The target is a radical SAM protein from Bacillota, or possibly one domain of it.

Target sequence: MLLANKGYTAKDLIEQCRKLDEAGIEYYFVYMTGLAGKGNGYRNAVNSAKVFSKVNPRFISVDSLTLFPDTELYRMAQERKFIPAGEKERLEELQTFIKHLQIRTHLFANSVSNFYPTTAFLPKERDRSVSELQYIIDTVSEEEMQEYRRNLHTLG

Starting minibinder: MSEAKRKLLERLQQPALFAKLVASGEAIFKMNVGRDGEPRSYIVLRDGRVFEFDYDTQEYVEVKR

Predicted structure:
């Protein structure tokens, strides 16, 4: 069962998940890097990890924010009311989320929206995933990541 | 550019290609959850080739039938 965290407080989500756990019903979350906007990735990762550490998801799927036309967030970005996070910040957000997640679960950050597709069984693979993300963060510049992503739309 | 950085960028060429093909409609990304609760992710190309994400190698690997 997919649980969307729209319109719920953290308390409500935790209580709903406790009921699902008692019923033996498995559930999963989608976490989206970049959704908090530029400059907010670290705080969003820490706060989200705290909440998710109080529940028992079968797995967590990680996407990276894509701004589609016809959405309010796209319109806000066009009007400079929302500033999208850079690629490096999104990787740092994911790394921070992994560092702070205090439960046994399976992380799926391997969708096509992610600059670096990866998965991790947590906590077993936490150190490997954090190290790999740190290597990319230290090795590939923001400009290179942006150019790489832009070239996805232009290469034949 | 260091050799390590070059190898990293070469490794990323496949997922970048798949992202482009999905965006153009020439491939489909899908995720299934099996009876054991284990999620599996696939890239299905228009020509019928299927790639599954391998947890050990952390890459999409062609599925042989």
């Amino acid at each position: 069962m997919l649980l969307a965290n729209k319109g719920y407080t953290a308390k409500d989500l935790i209580e709903q998940c406790r009921k699902l756990d008692e019923a033996g019903i498995e559930y999963y979350f989608v976490y989206m890097t970049g959704l908090a906007g530029k400059g907010n990735g670290y705080r969003n990762a820490v706060n989200s990890a705290k909440v998710f550490s109080k529940v028992n998801p079968r797995f967590i799927s990680v996407d990276s924010l894509t701004l589609f036309p016809d959405t309010e967030l796209y319109r806000m970005a066009q009007e400079r009311k929302f500033i999208p996070a850079g690629e490096k910040e999104r990787l740092e957000e994911l790394q921070t989320f992994i560092k702070h997640l205090q439960i046994r679960t399976h992380l799926f950050a391997n969708s096509v929206s992610n600059f670096y597709p990866t998965t991790a069984f947590l906590p077993k693979e936490r150190d490997r995933s954090v190290s790999e993300l740190q290597y990319i963060i230290d090795t590939v510049s923001e400009e290179e990541m942006q150019e790489y992503r832009r070239n996805l739309h232009t290469l034949g | 550019m260091s050799e390590a950085k070059r190898k990293l960028l070469e490794r990323l060429q496949q997922p970048a290609l798949f992202a482009k093909l999905v965006a153009s409609g020439e491939a489909i990304f899908k995720m299934n959850v099996g009876r054991d609760g284990e999620p599996r992710s696939y890239i299905v190309l228009r020509d019928g080739r299927v790639f599954e994400f391998d947890y050990d190698t952390q890459e999409y690997v062609e599925v042989k039938r």

All structures and binding effects described here were predicted by computation, and none was measured.

## Mutant 1: Leu8 and Phe53

The binder's Leu8 to Ile was paired with Phe53 to Ile. Leu8 had rested against the target's Tyr135 and Ile136, and Phe53 against its Asn110, Pro117, Thr118 and Thr119. Predicted binding was greatly reduced, and no reliable pose emerged. Either β-branched side chain may have fitted its site poorly.

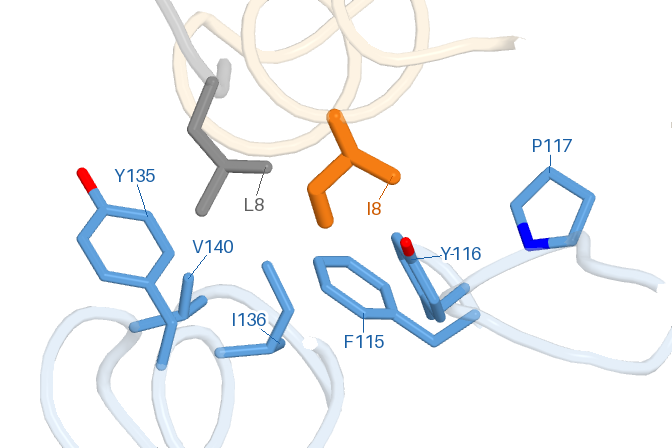
Leu8 to Ile near the target's Tyr135 and Ile136, with the old side chain gray, the new one orange and target residues blue. These views use one predicted model apiece and draw its polar contacts as dashes; only those that persist from model to model count as bonds in the text.

## Mutant 2: Asp36

Asp36 to Ala altered a binder loop that only grazed the target's Arg58. The mutant was far inferior by the score and could not be placed with confidence. So faint a contact does not explain this, though the aspartate may have stabilized the turn.

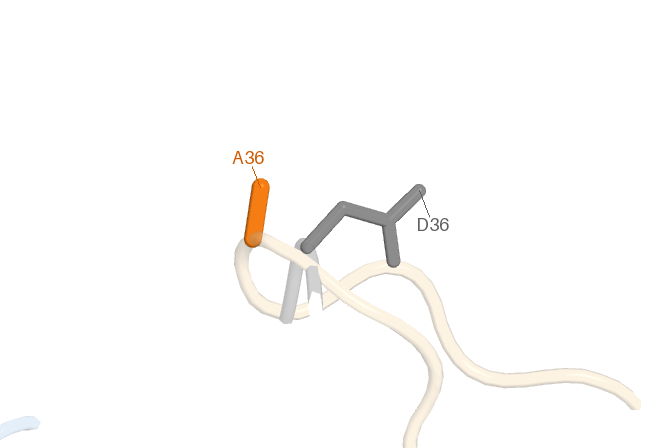
Asp36 to Ala, overlaid on the earlier pose, with no target residue close enough to draw.

## Mutant 3: Leu12

Leu12 to Phe enlarged a side chain in the binder's helix that lay against the target's Phe115 and Tyr116. It was predicted to impair binding, and the pose became uncertain. A rigid ring was perhaps too bulky beside those aromatics.

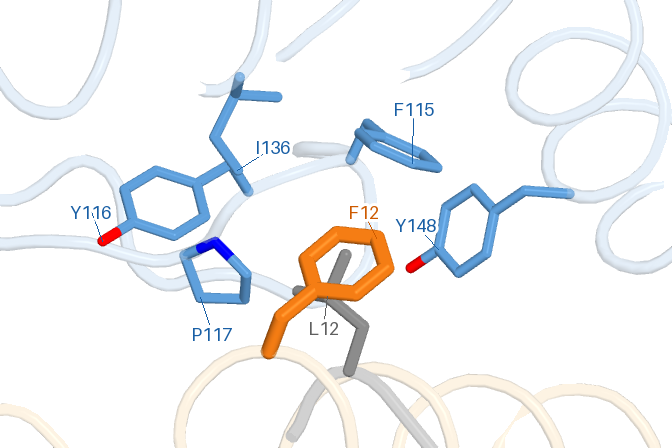
Leu12 to Phe near the target's Phe115 and Tyr116.

## Mutant 4: Gly37 and Gln58

The binder received Gly37 to Arg and Gln58 to Tyr. The glycine's backbone had hydrogen-bonded to the target's Arg58, and the glutamine to its Thr118, Thr119 and Arg128. Predicted binding fell steeply, with no dependable pose. Charge repulsion, backbone strain or a disrupted polar network could each have contributed.

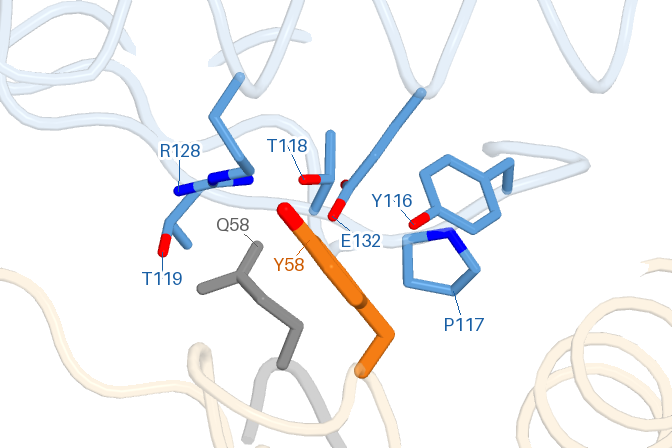
Gln58 to Tyr, overlaid on the earlier pose, near the target's Thr118, Thr119 and Arg128.

## Mutant 5: Met31 and Glu38

Met31 to Phe and Glu38 to Ala changed the binder's first two strands. Met31 had touched the target's Phe59, while Glu38 had a salt bridge to its Arg58 and a hydrogen bond to its His106. The pair was predicted to impair binding severely and left the pose unresolved. Alanine could supply neither bond, although the added ring may also have crowded the site.

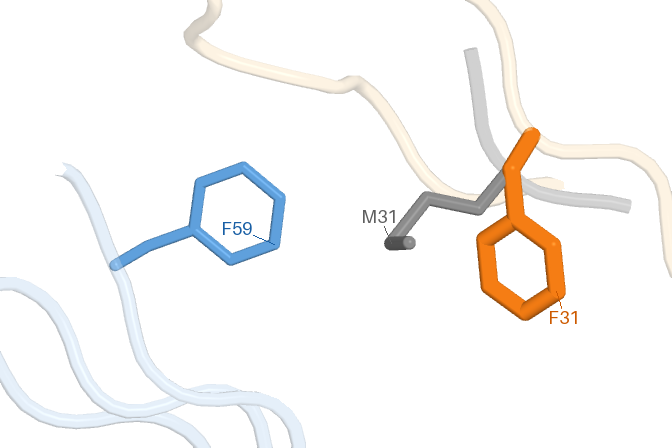
Met31 to Phe, overlaid on the earlier pose, beside the target's Phe59.

## Mutant 6: Arg11 and Glu38

Arg11 to Tyr replaced a binder residue that leaned on and hydrogen-bonded to the target's Tyr116, and Glu38 to Val replaced the partner of the target's Arg58 and His106. This mutant was much inferior by the score and lacked a trustworthy pose. Valine was probably too short to compensate for the glutamate's bonds, but its effect was not isolated.

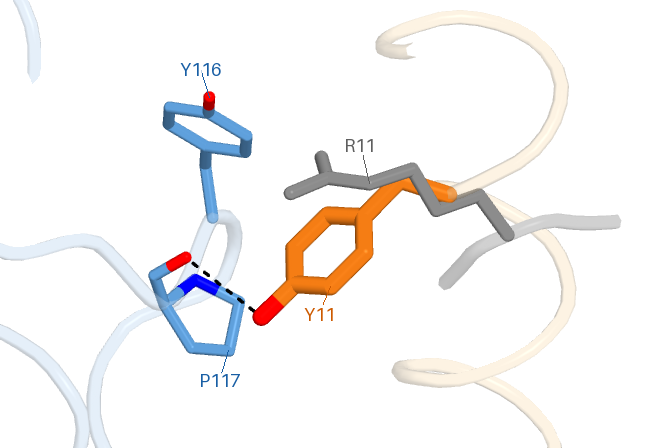
Arg11 to Tyr near the target's Tyr116 and Pro117.

## Mutant 7: Lys20 and Val33

Lys20 to Asn and Val33 to Arg changed the binder's contacts with the target's Leu155 and Phe59, respectively. Predicted binding was reduced, and the placement was unreliable. Both replacements plausibly weakened nonpolar contact, one by shortening a side chain and the other by adding charge.

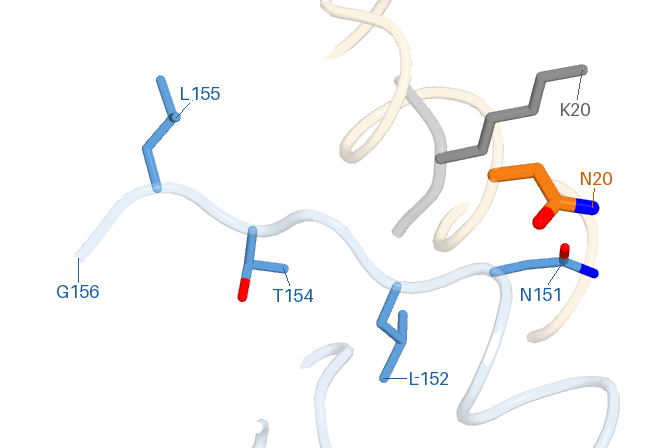
Lys20 to Asn near the target's Leu152 and Leu155.

## Mutant 8: Asp36 and Glu38

Asp36 to Glu lengthened the binder residue that brushed the target's Arg58, while Glu38 to Asp shortened the one bonded to the target's Arg58 and His106. The exchange was predicted to impair binding greatly, and no convincing pose was found. Both charges were retained, suggesting that reach or turn geometry mattered.

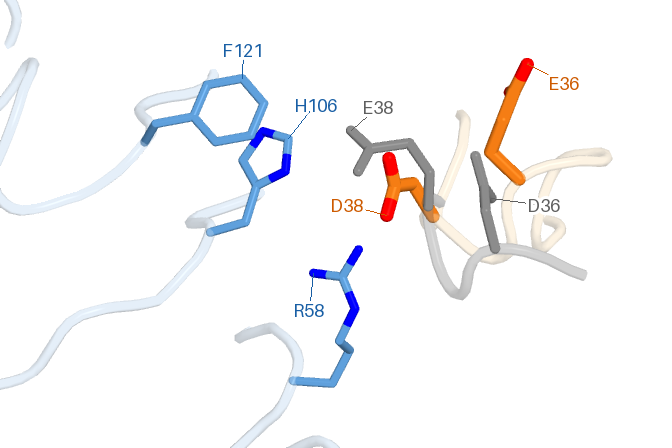
Asp36 to Glu and Glu38 to Asp, overlaid on the earlier pose, near the target's Arg58 and His106.

## Mutant 9: Pro15

Pro15 to Ala changed a residue in the binder's helix that sat against the target's Pro117. Predicted binding was greatly improved, and this mutant became the current lead. Ala15 kept that contact, while the binder's Leu8 gained the target's Glu132 and the binder's Tyr55 gained its Thr119. Proline lacks the amide hydrogen that a helix uses for backbone bonding, so alanine probably let the helix form and seat better.

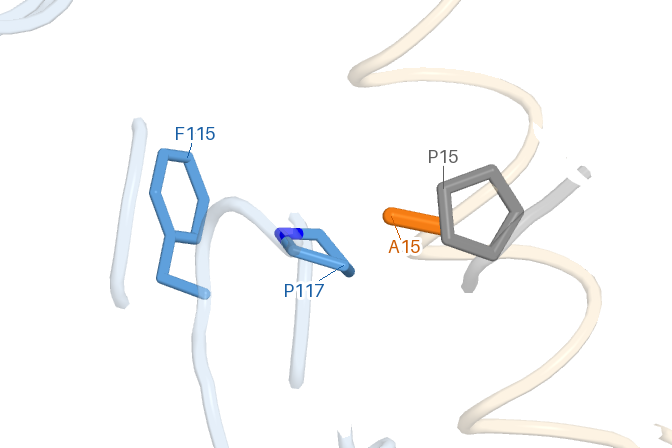
Pro15 to Ala near the target's Phe115 and Pro117.

## Mutant 10: Pro39

Pro39 to His replaced a binder strand residue nestled against the target's Phe59 and Phe108. It was far inferior to the current lead by the score. Histidine still touched both rings, but the binder's Glu38 lost its bonds to the target's Arg58 and His106, and the binder's Leu12 lost the target's Phe115. The larger, polar ring may have nudged the binder out of position.

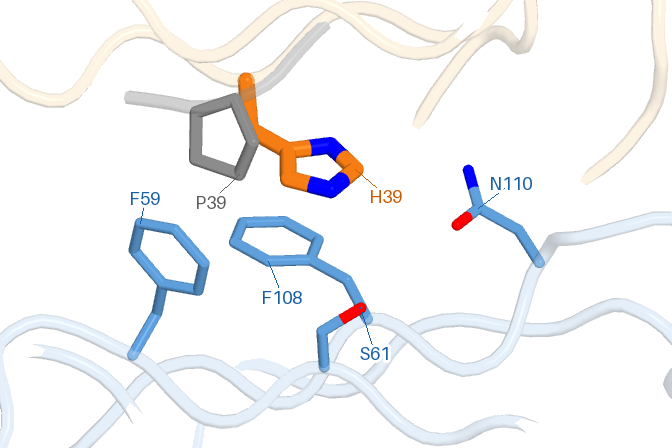
Pro39 to His near the target's Phe59 and Phe108.

## Mutant 11: Glu38 and Tyr55

Glu38 to Tyr came with Tyr55 to Glu. The binder's Glu38 had bonded to the target's Arg58 and His106, and its loop residue Tyr55 had covered the target's His106, Phe108, Thr119 and Phe121. The pair was predicted to improve binding and was carried forward.

Tyr38 spread across the target's Arg58, Phe59, His106 and Phe108, while Glu55 hydrogen-bonded to its His106 and Thr119. The binder's Leu8 lost the target's Tyr135, and the binder's Ser41 its bond to the target's Asn110. The salt bridge was thus dispensable here, probably because the patch still met both a ring and an acid. Neither replacement was tested alone.

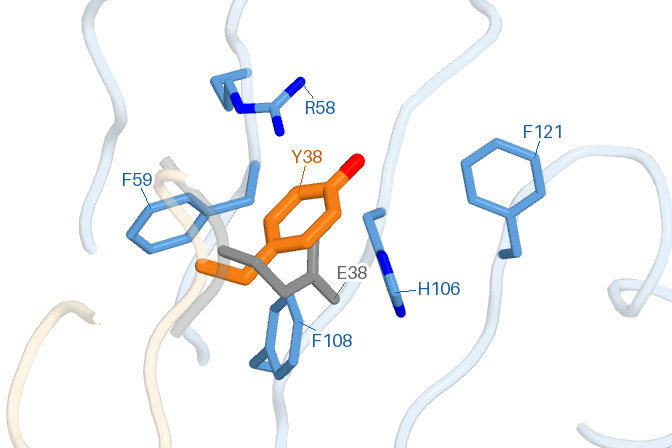
Glu38 to Tyr near the target's Arg58, Phe59, His106 and Phe108.

## Mutant 12: Ala23

Ala23 to Val enlarged a binder helix residue touching the target's Leu155. Predicted binding was essentially unchanged, so alanine stayed. Valine met the target's Leu152 instead, apparently trading one nonpolar contact for another.

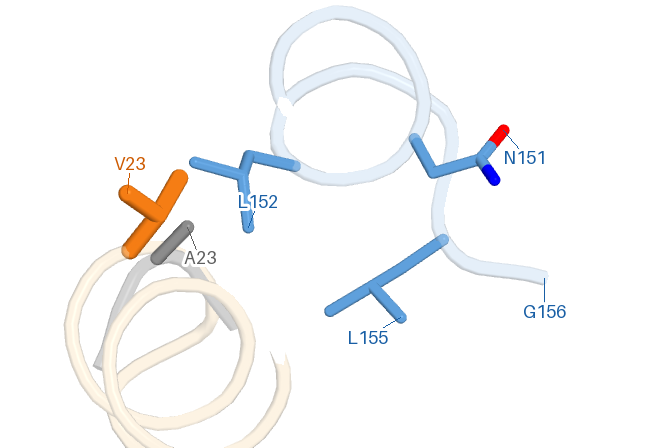
Ala23 to Val near the target's Leu152 and Leu155.

## Mutant 13: Lys5 and Tyr38

The binder received Lys5 to Phe and Tyr38 to Arg. In the current lead, Lys5 touched the target's Tyr135, and Tyr38 covered the patch around its Phe59 and His106. The mutant was inferior by the score. Phe5 kept its partner, but Arg38 only skimmed the target's Arg58. Lost aromatic contact and like charges were the likeliest causes, despite small gains elsewhere.

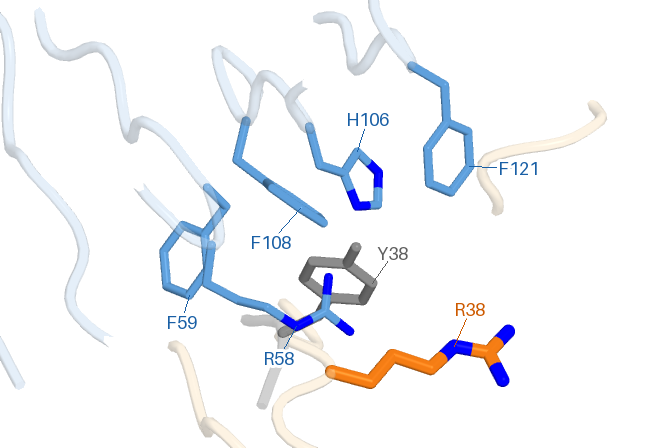
Tyr38 to Arg near the target's Arg58, Phe59, His106 and Phe108.

## Mutant 14: Ile43 and Gln58

Ile43 to Val trimmed a binder residue in marginal contact with the target's Val112, and Gln58 to Thr shortened the one bonded to the target's Thr118, Thr119 and Arg128. Predicted binding was reduced. Val43 remained marginal, while Thr58 made none of those bonds. The pose shifted, and the binder's Arg11 lost a salt bridge it had formed with the target's Glu132. Threonine probably could not reach far enough to sustain the network.

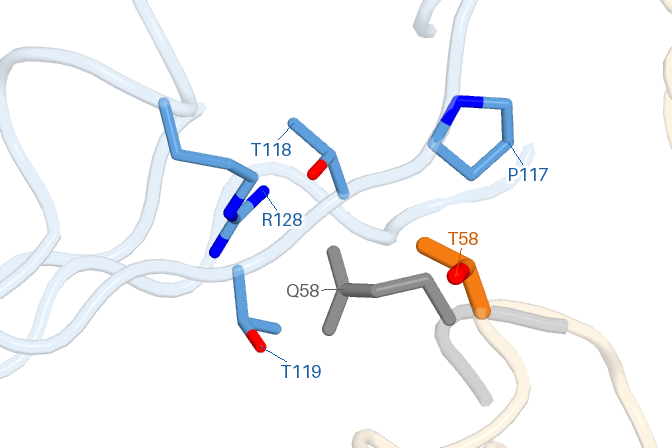
Gln58 to Thr near the target's Thr118, Thr119 and Arg128.

## Mutant 15: Lys5 and Val22

Lys5 to Gln and Val22 to Ile changed two binder helix residues, one against the target's Tyr135 and the other just reaching its Val112. The mutant was superior by the score and became the current lead. Gln5 kept its contact, and Ile22 met Val112 fully. The binder's Leu8 regained the target's Tyr135 and the binder's Ala23 touched its Asn151, though the binder's Ala16 lost the target's Tyr148. Isoleucine's extra carbon plausibly filled a gap, but glutamine may have helped too.

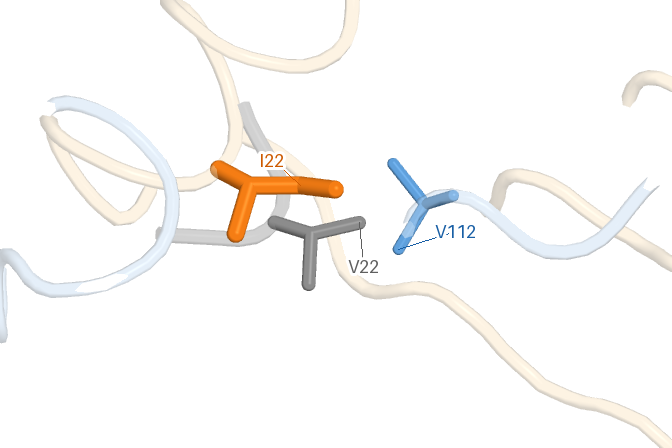
Val22 to Ile beside the target's Val112.

## Mutant 16: Gln58

Gln58 to Asp put a charge on the binder residue bonded to the target's Thr118, Thr119 and Arg128. Predicted binding was about the same, and glutamine was retained. Aspartate bonded to both threonines and formed a salt bridge with Arg128, but sat near the target's acidic Glu132. The binder's Glu55 and Tyr60 lost hydrogen bonds while new ones formed elsewhere, so gains and losses seemed to cancel.

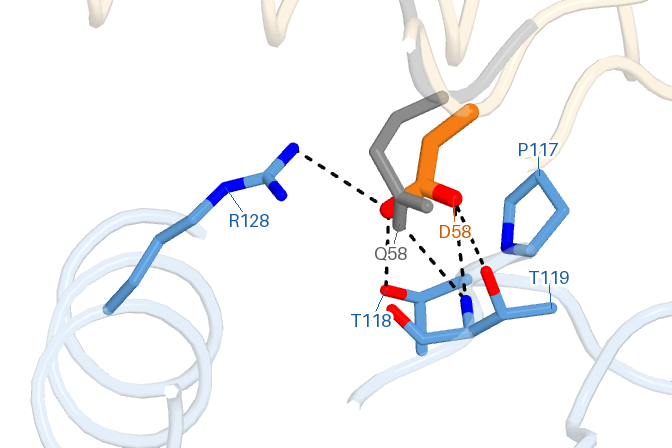
Gln58 to Asp near the target's Thr118, Thr119 and Arg128.

## Mutant 17: Arg11 and Tyr60

Arg11 to Met was combined with Tyr60 to Phe. The binder's Arg11 had paired with the target's Glu132, close to its Arg128, and the binder's Tyr60 had hydrogen-bonded to the backbone of the target's Asn110. The pair was predicted to impair binding greatly. Both new side chains made only glancing contact, and the binder's Gln58 lost its bond to the target's Arg128. Removing the charge and the hydroxyl together probably cost polar anchors, in unknown proportions.

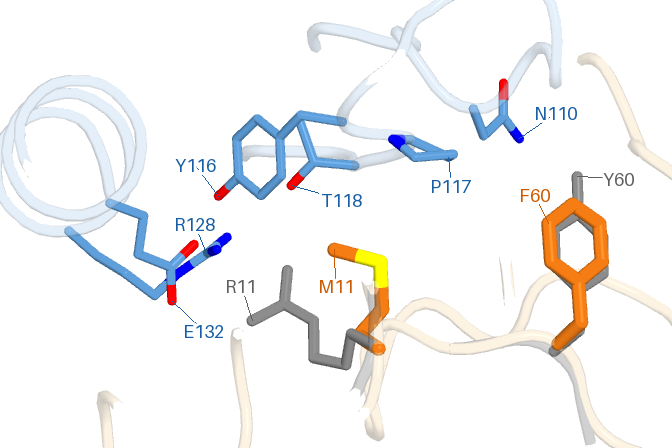
Arg11 to Met and Tyr60 to Phe near the target's Asn110, Tyr116, Arg128 and Glu132.

## What the predictions favored

Mutant 15 was the best design overall, far superior to the start by the score and with a confidently modelled interface. It carried Lys5 to Gln, Pro15 to Ala, Val22 to Ile, Glu38 to Tyr and Tyr55 to Glu.

Final sequence: MSEAQRKLLERLQQAALFAKLIASGEAIFKMNVGRDGYPRSYIVLRDGRVFEFDEDTQEYVEVKR

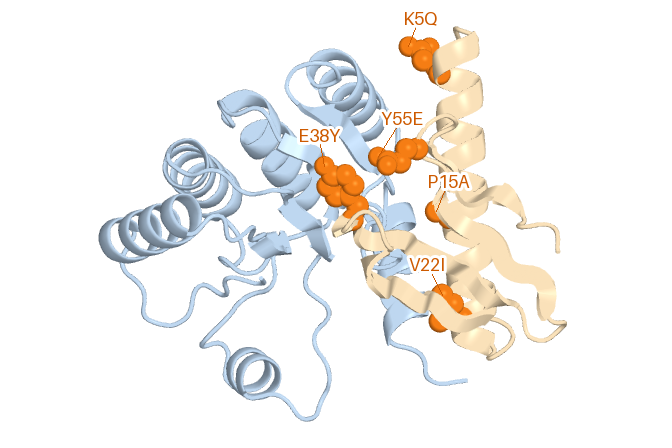
The final complex, with the target pale blue, the binder pale orange and side chains that differ from the start as orange spheres.

Along the binder's helix, the predictions favored leucines at 8 and 12 against the target's Tyr116 and Ile136, alanine at 15 against its Pro117, and isoleucine at 22 against its Val112. The target's patch of Phe59, His106 and Phe108 suited an aromatic ring at binder position 38, combined with glutamate at 55 and a compact proline at 39. The binder's Phe53 covered the target's Pro117 to Thr119.

The favored polar anchors were the binder's Arg11 for the target's Glu132, its Tyr60 for the target's Asn110 backbone, and glutamine or aspartate at 58 for the target's Thr118, Thr119 and Arg128.

Single replacements argued against proline at binder position 15, phenylalanine at 12, alanine at 36 and histidine at 39. Paired replacements argued, less conclusively, against short or positive side chains at 38, threonine or tyrosine at 58, and removing the charge at 11 or the hydroxyl at 60.